Mutating a nanobody against a bacterial lactoylglutathione lyase family enzyme

The target was a bacterial catechol 2,3-dioxygenase-like lactoylglutathione lyase family enzyme: MYVPVTSILVDDQEKALEFYTGALGFVKKHDIPAGGARWLTVVSPEAPDGVELLLEPDGNPGIQIGGEPAAQVYKRTLYDAGIPFTMLGSTDLQQDYRRMREYGVNFTQEPTKTDFGAQAVFDDTCGNLIVLTQQD

Starting nanobody, numbered sequentially along the chain: EVQLVESGGGLVQAGGSLRLSCVASGIIVGGSLLAWYRQPPGNERDWVATIMRFSAWYADSVKGRFTVSRDNAKNTLYLQMNSLEPEDTATYYCWDALNNIWGQGTLVTVSS

Here is the predicted structure of the unmutated complex.
Amino acid sequence: MYVPVTSILVDDQEKALEFYTGALGFVKKHDIPAGGARWLTVVSPEAPDGVELLLEPDGNPGIQIGGEPAAQVYKRTLYDAGIPFTMLGSTDLQQDYRRMREYGVNFTQEPTKTDFGAQAVFDDTCGNLIVLTQQD
Amino acid sequence: EVQLVESGGGLVQAGGSLRLSCVASGIIVGGSLLAWYRQPPGNERDWVATIMRFSAWYADSVKGRFTVSRDNAKNTLYLQMNSLEPEDTATYYCWDALNNIWGQGTLVTVSS
């Protein structure tokens, strides 16, 4: 058993692609158009056959909580509570932090030591907070 | 092997409703990129609707009248078509975008 694909919920697929490739250094793997949507995935260039991140749109008006798209309510609830949506790994957190800061990425938590290495938290501009972690 | 089988087409009066089904095998409907297309007589296939896990999209011509959905327990994709118009007359196909597999289609005829 393995994880071939996992999702990051995004408000705009093209904006998300620019952030995840430009700011984070992922590369596009699949881009399959289907009408108004895309099966849009990115991978780490260090693991091109690894887990694909699906940049999954969040705006389905047919799936609602309290009159709003369910995926948008989910993301906003986590974001407003300061709860990260997911975690990404770094082999050199300080180097990635400096590069991402130069790109203009907003970190809500700068690199800080943990029991198992170090971590930071950044805003992906798509409505998510993301943990960036380096394990010892 | 991936296989898609559409059903539920037929003759309906303008203003009526139909629900189309697409039963899938060889894939998990809940984890796929699936779409409905239609081909009016003498014309090319037109996109109708697309569904992903948390997302659905509709062509402007069907927004507010058609709803795409799925039943994961039955591995089935649905297209609920309301307020049908004669211009909705077409053969309707489901499509698995990831495998590029089409069903054989189901004919919908909307009479005035």

All structures and outcomes here come from comparing computed predictions, and none was measured.

Round 1. G31W, in the binder's CDR1, was predicted to improve binding greatly. Glycine had only grazed target W39, and tryptophan made light contact with both W39 and S7. In CDR2, M52 reached target L54 and the A56 backbone hydrogen-bonded to target N60, while S55 eased away from target P57. An indole beside exposed W39 could cover nonpolar surface, but such light contacts hardly explain the size of the gain. G31W became the incumbent.

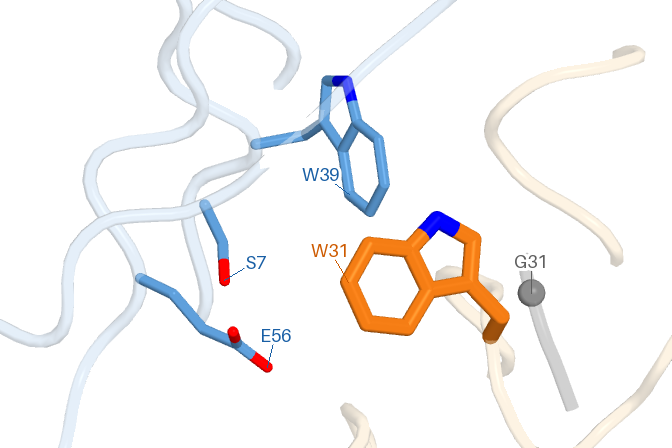
G31W near target S7, W39 and E56, with the old side chain gray, the new one orange and target residues blue. Dashes in these pictures mark polar contacts in a single prediction; the discussion ignores those that don't recur across predictions.

Round 2. The CDR2 mutation R53H was predicted to impair binding severely. Arginine had lain against target E56, forming a salt bridge with it and a hydrogen bond to target S7. Histidine is shorter and mostly uncharged, so it probably could not do the same job, though the complex was too uncertain to read.

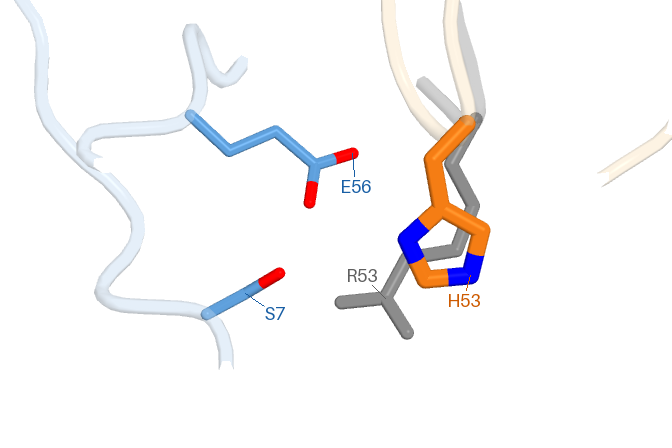
R53H with target S7 and E56.

Round 3. S55L, also in CDR2, was predicted to impair binding. Serine had hydrogen-bonded to the backbone of target P57, whereas leucine leaned on P57 and A37. Binder F54 gained backbone bonds to target G59 and N60, but binder W47, T50 and A56 lost their contacts with target G36, A37 and N60, respectively. The extra bulk may have shifted the loop.

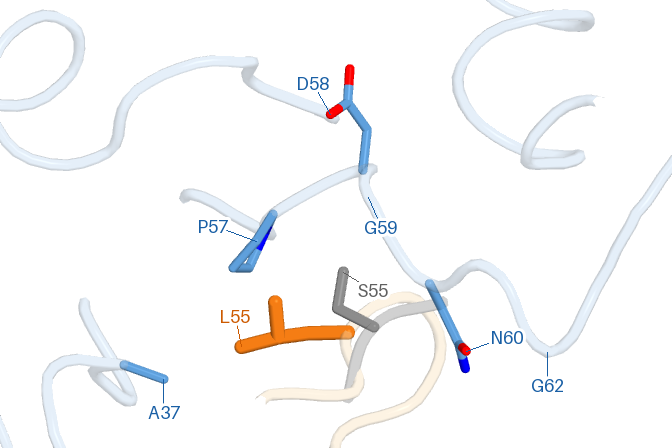
S55L beside target A37, P57, G59 and N60.

Round 4. With S55A, predicted binding was essentially unchanged, and the incumbent stayed. Alanine gave up the hydrogen bond and only brushed target P57, G59 and N60, while binder L33 picked up target I32. Small size apparently mattered more here than the hydroxyl.

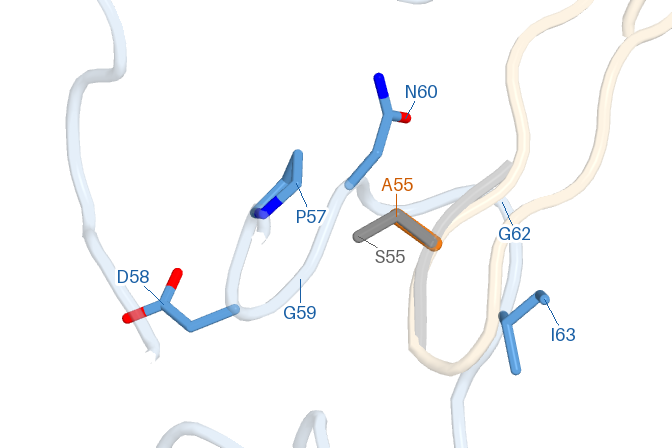
S55A next to target P57, G59 and N60.

Round 5. S55V was predicted to impair binding sharply. Valine replaced serine's hydrogen bond with contacts along target P57, D58, G59 and N60, and binder T50 lost target A37. Since alanine had managed without that bond, the likelier problem was a beta-branched side chain crowding the target's loop.

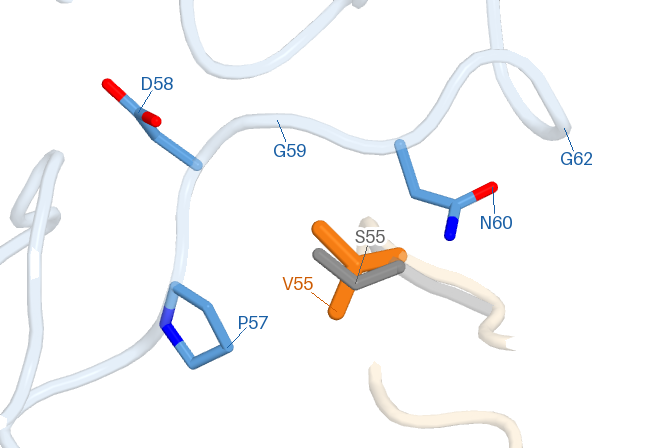
S55V against the target stretch from P57 to N60.

Round 6. A large impairment of binding was predicted for R53N. Asparagine still touched and hydrogen-bonded to target E56, but the salt bridge and the bond to target S7 were gone. Binder M52 and F54 gained contacts with E56, while M52 left target P57 and binder A56 left target N60. A short, neutral amide seemed a poor substitute for arginine.

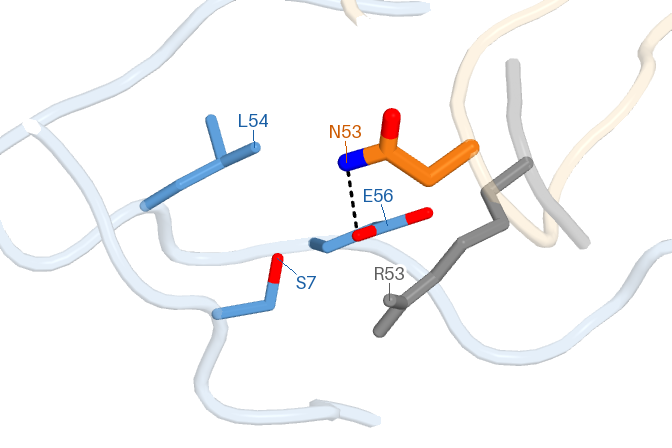
R53N among target S7, L54 and E56.

Round 7. T50N, in CDR2, was predicted to impair binding substantially. Threonine had sat against target A34 and A37, hydrogen-bonding to the A34 backbone. Asparagine kept its hold on A34, bond included, but lost A37. Binder W47 also lost target G36, though L33 gained target R38. This suggested that a compact fit against the alanines counted for more than the bond.

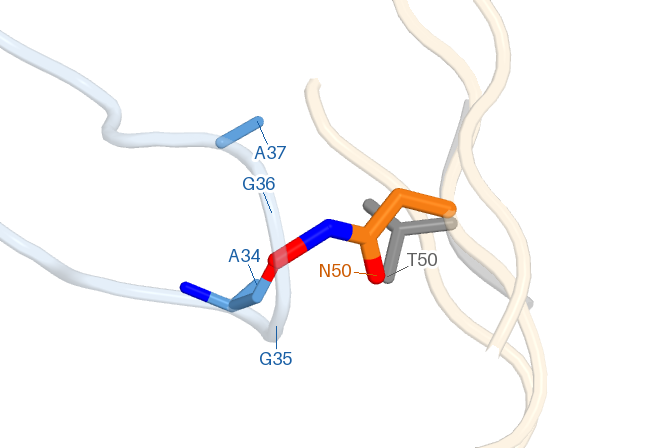
T50N at the target turn from A34 to A37.

Round 8. For T50Y, the prediction was heavily impaired binding. The nanobody could not be placed reliably, so the new contacts were unknown. An aromatic ring was plausibly too large for threonine's spot against target A34 and A37.

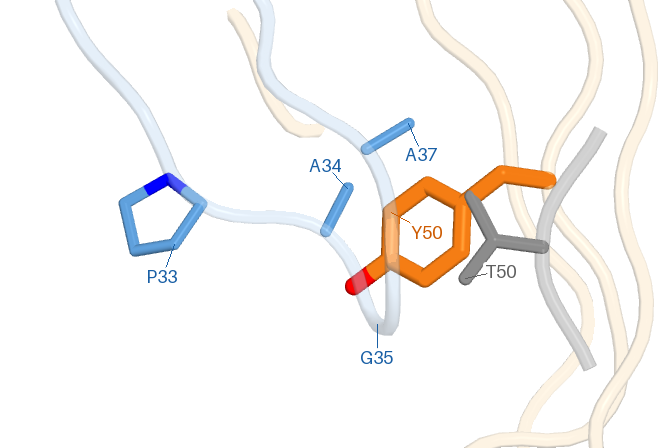
T50Y with target P33, A34, G35 and A37.

Round 9. M52I, in CDR2, was predicted to impair binding drastically. Methionine had stretched among target W39, L54 and P57, and isoleucine gave no trustworthy arrangement to compare. Both are hydrophobic, so this patch may need methionine's reach and flexibility.

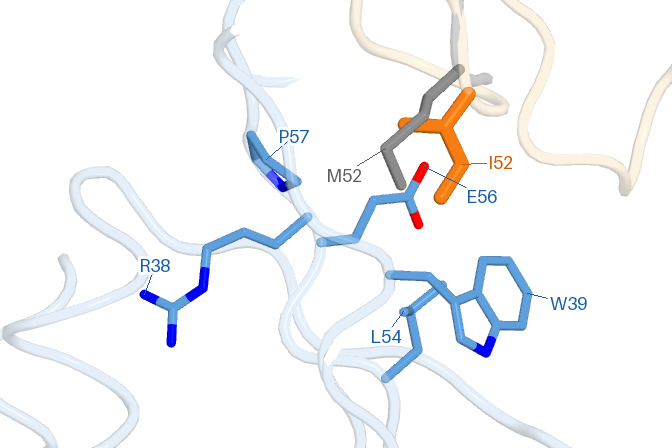
M52I near target W39, L54 and P57.

Round 10. The CDR2 mutation W57V was predicted to impair binding. Tryptophan had covered target G36, A37, P57 and N60, and valine reached only G36. Binder S55 and A56 lost their hydrogen bonds, despite gains for F54 with target G59 and N60 and for L33 with target I32. Valine was probably too small to bridge the two target loops.

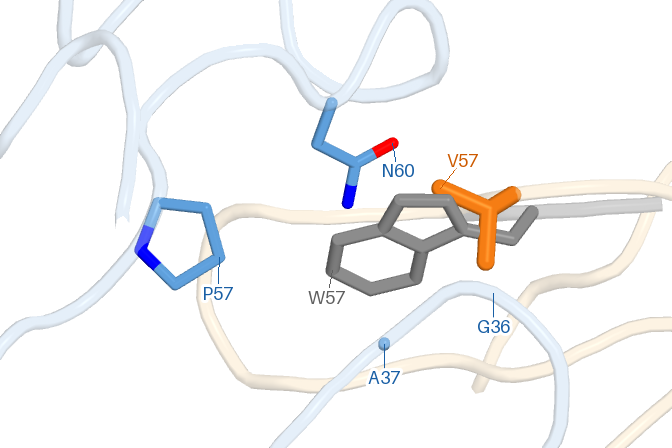
W57V with target G36, A37, P57 and N60.

Round 11. W57D was likewise predicted to impair binding. Of tryptophan's footprint, aspartate kept only a faint contact with target G36. Binder F54 again bonded to the target's G59 and N60 backbone, but W47 and T50 lost contacts, and S55 swapped its bond to target P57 for simple contact. With valine faring similarly, the missing ring seemed more important than the added charge.

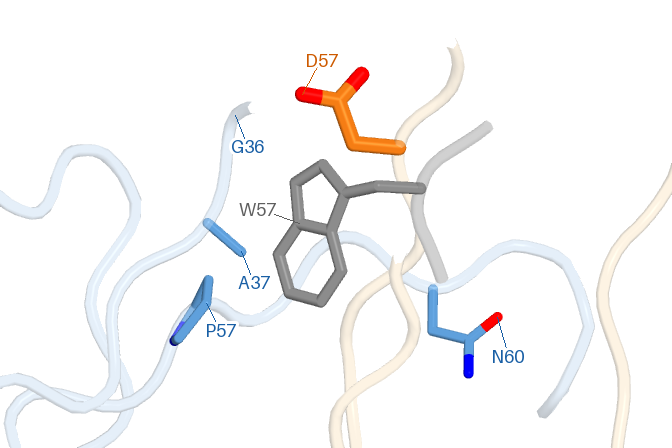
W57D facing target G36, A37, P57 and N60.

Round 12. Binding was predicted to be strongly impaired by R53K. Lysine preserved the positive charge, yet no dependable model of the complex emerged. Taken with histidine and asparagine, this pointed to arginine's forked guanidinium group, which could engage target E56 and S7 together.

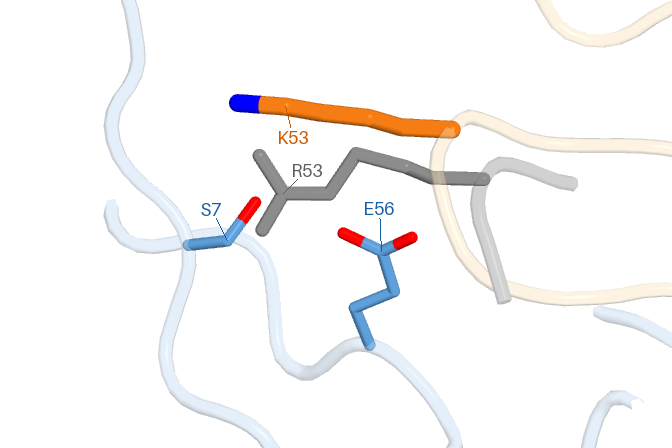
R53K with target S7 and E56.

Round 13. T50Q was predicted to impair binding considerably. Glutamine abandoned threonine's contacts with target A34, instead touching G36 and hydrogen-bonding to the backbone of G35, G36 and A37. Binder L33, F54 and W95 made new contacts, but A56 lost target N60 and L98 lost target W39. The longer side chain seemed to disturb the fit more than its bonds could repay.

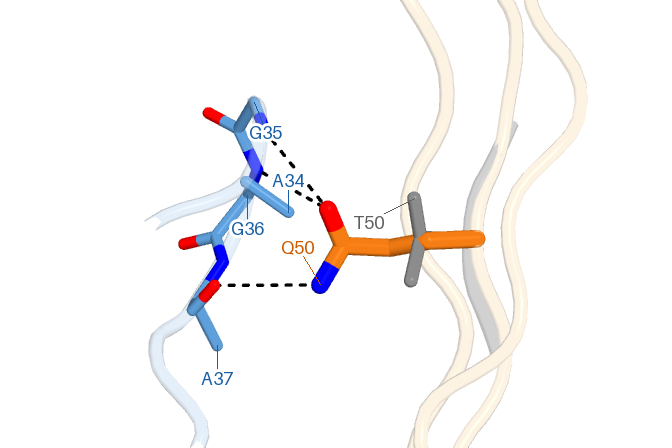
T50Q along target A34, G35, G36 and A37.

Round 14. A56I, in CDR2, was predicted to improve binding. Isoleucine kept alanine's backbone hydrogen bond to target N60 and added contact with target G62. Binder F54 reached target A70 and S55 bonded to the target's G59 backbone, although M52 lost target L54. Glycine leaves its backbone exposed, which may have given the larger side chain a surface to rest on. G31W/A56I became the incumbent.

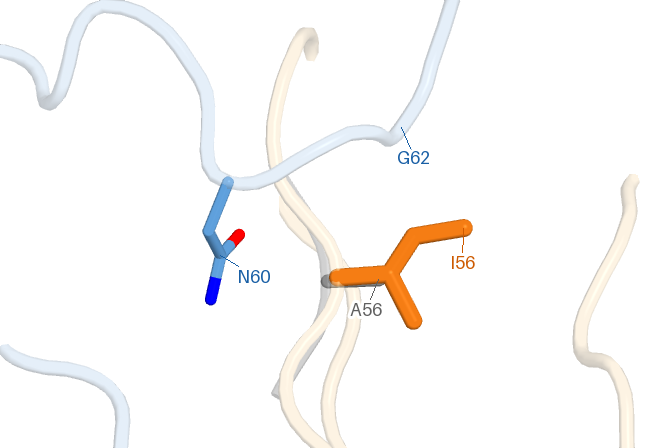
A56I beside target N60 and G62.

Round 15. In CDR3, L98E was predicted to impair binding severely. Glutamate touched target W39 as leucine had, but put a charge against the indole, where shedding water was probably costly. Binder L33, W47 and T50 lost target A34, G36 and A37, respectively, while W47 gained target A34 and W95 gained target I32.

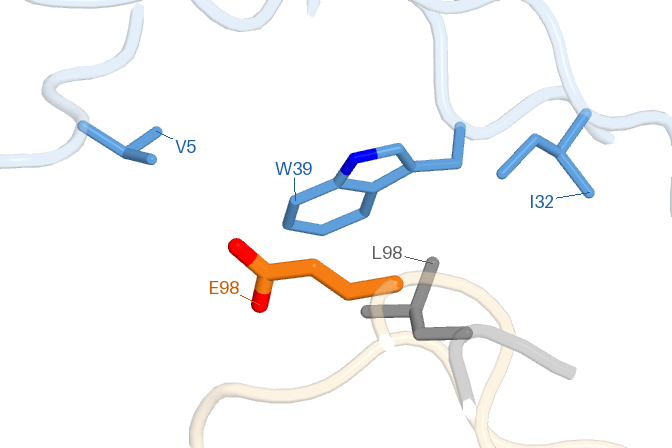
L98E near target V5, I32 and W39.

Round 16. T50P was predicted to impair binding, though less than the other mutations at this position. Proline kept threonine's contacts with target A34 and A37 but lacked its hydrogen bond. Binder W47 lost target G36, and M52 regained target L54. Compact shape apparently preserved part of threonine's contribution.

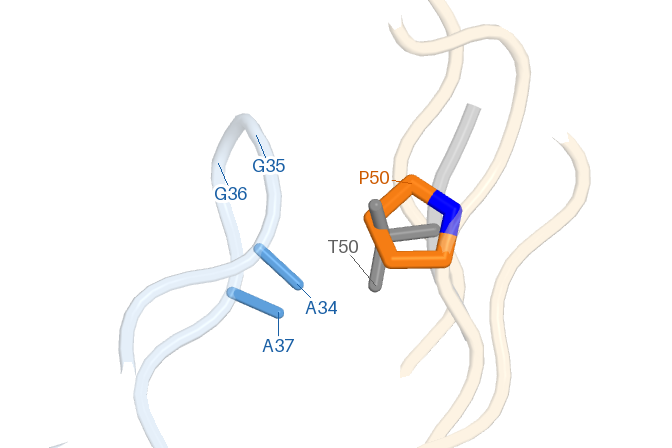
T50P against target A34, G35, G36 and A37.

The best design overall was G31W/A56I, predicted to bind far better than the start, with moderate confidence in its interface: EVQLVESGGGLVQAGGSLRLSCVASGIIVGWSLLAWYRQPPGNERDWVATIMRFSIWYADSVKGRFTVSRDNAKNTLYLQMNSLEPEDTATYYCWDALNNIWGQGTLVTVSS

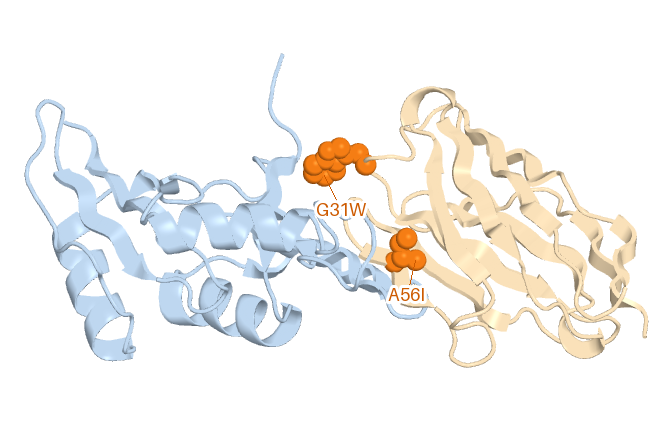
The final complex, with the target pale blue, the binder pale orange and the mutated side chains as orange spheres.

For this target, the predictions favored a CDR2-centered interface. Binder position 53 needed arginine for target E56 and S7, since even lysine fell short. Position 50 did best with compact, hydrogen-bonding threonine against target A34 and A37, and larger side chains there were best avoided. Position 55 suited small serine or alanine rather than leucine or valine, while position 56 benefited from isoleucine against target G62. Tryptophan at 57 spanned target G36, A37, P57 and N60, and shrinking it was disfavored.

Around target W39, the predictions favored nonpolar binder residues: tryptophan at 31, flexible methionine rather than isoleucine at 52, and leucine rather than charged glutamate at 98. Binder L33, W47, F54 and W95 also lined the interface, but they were never mutated, so their preferences remained untested.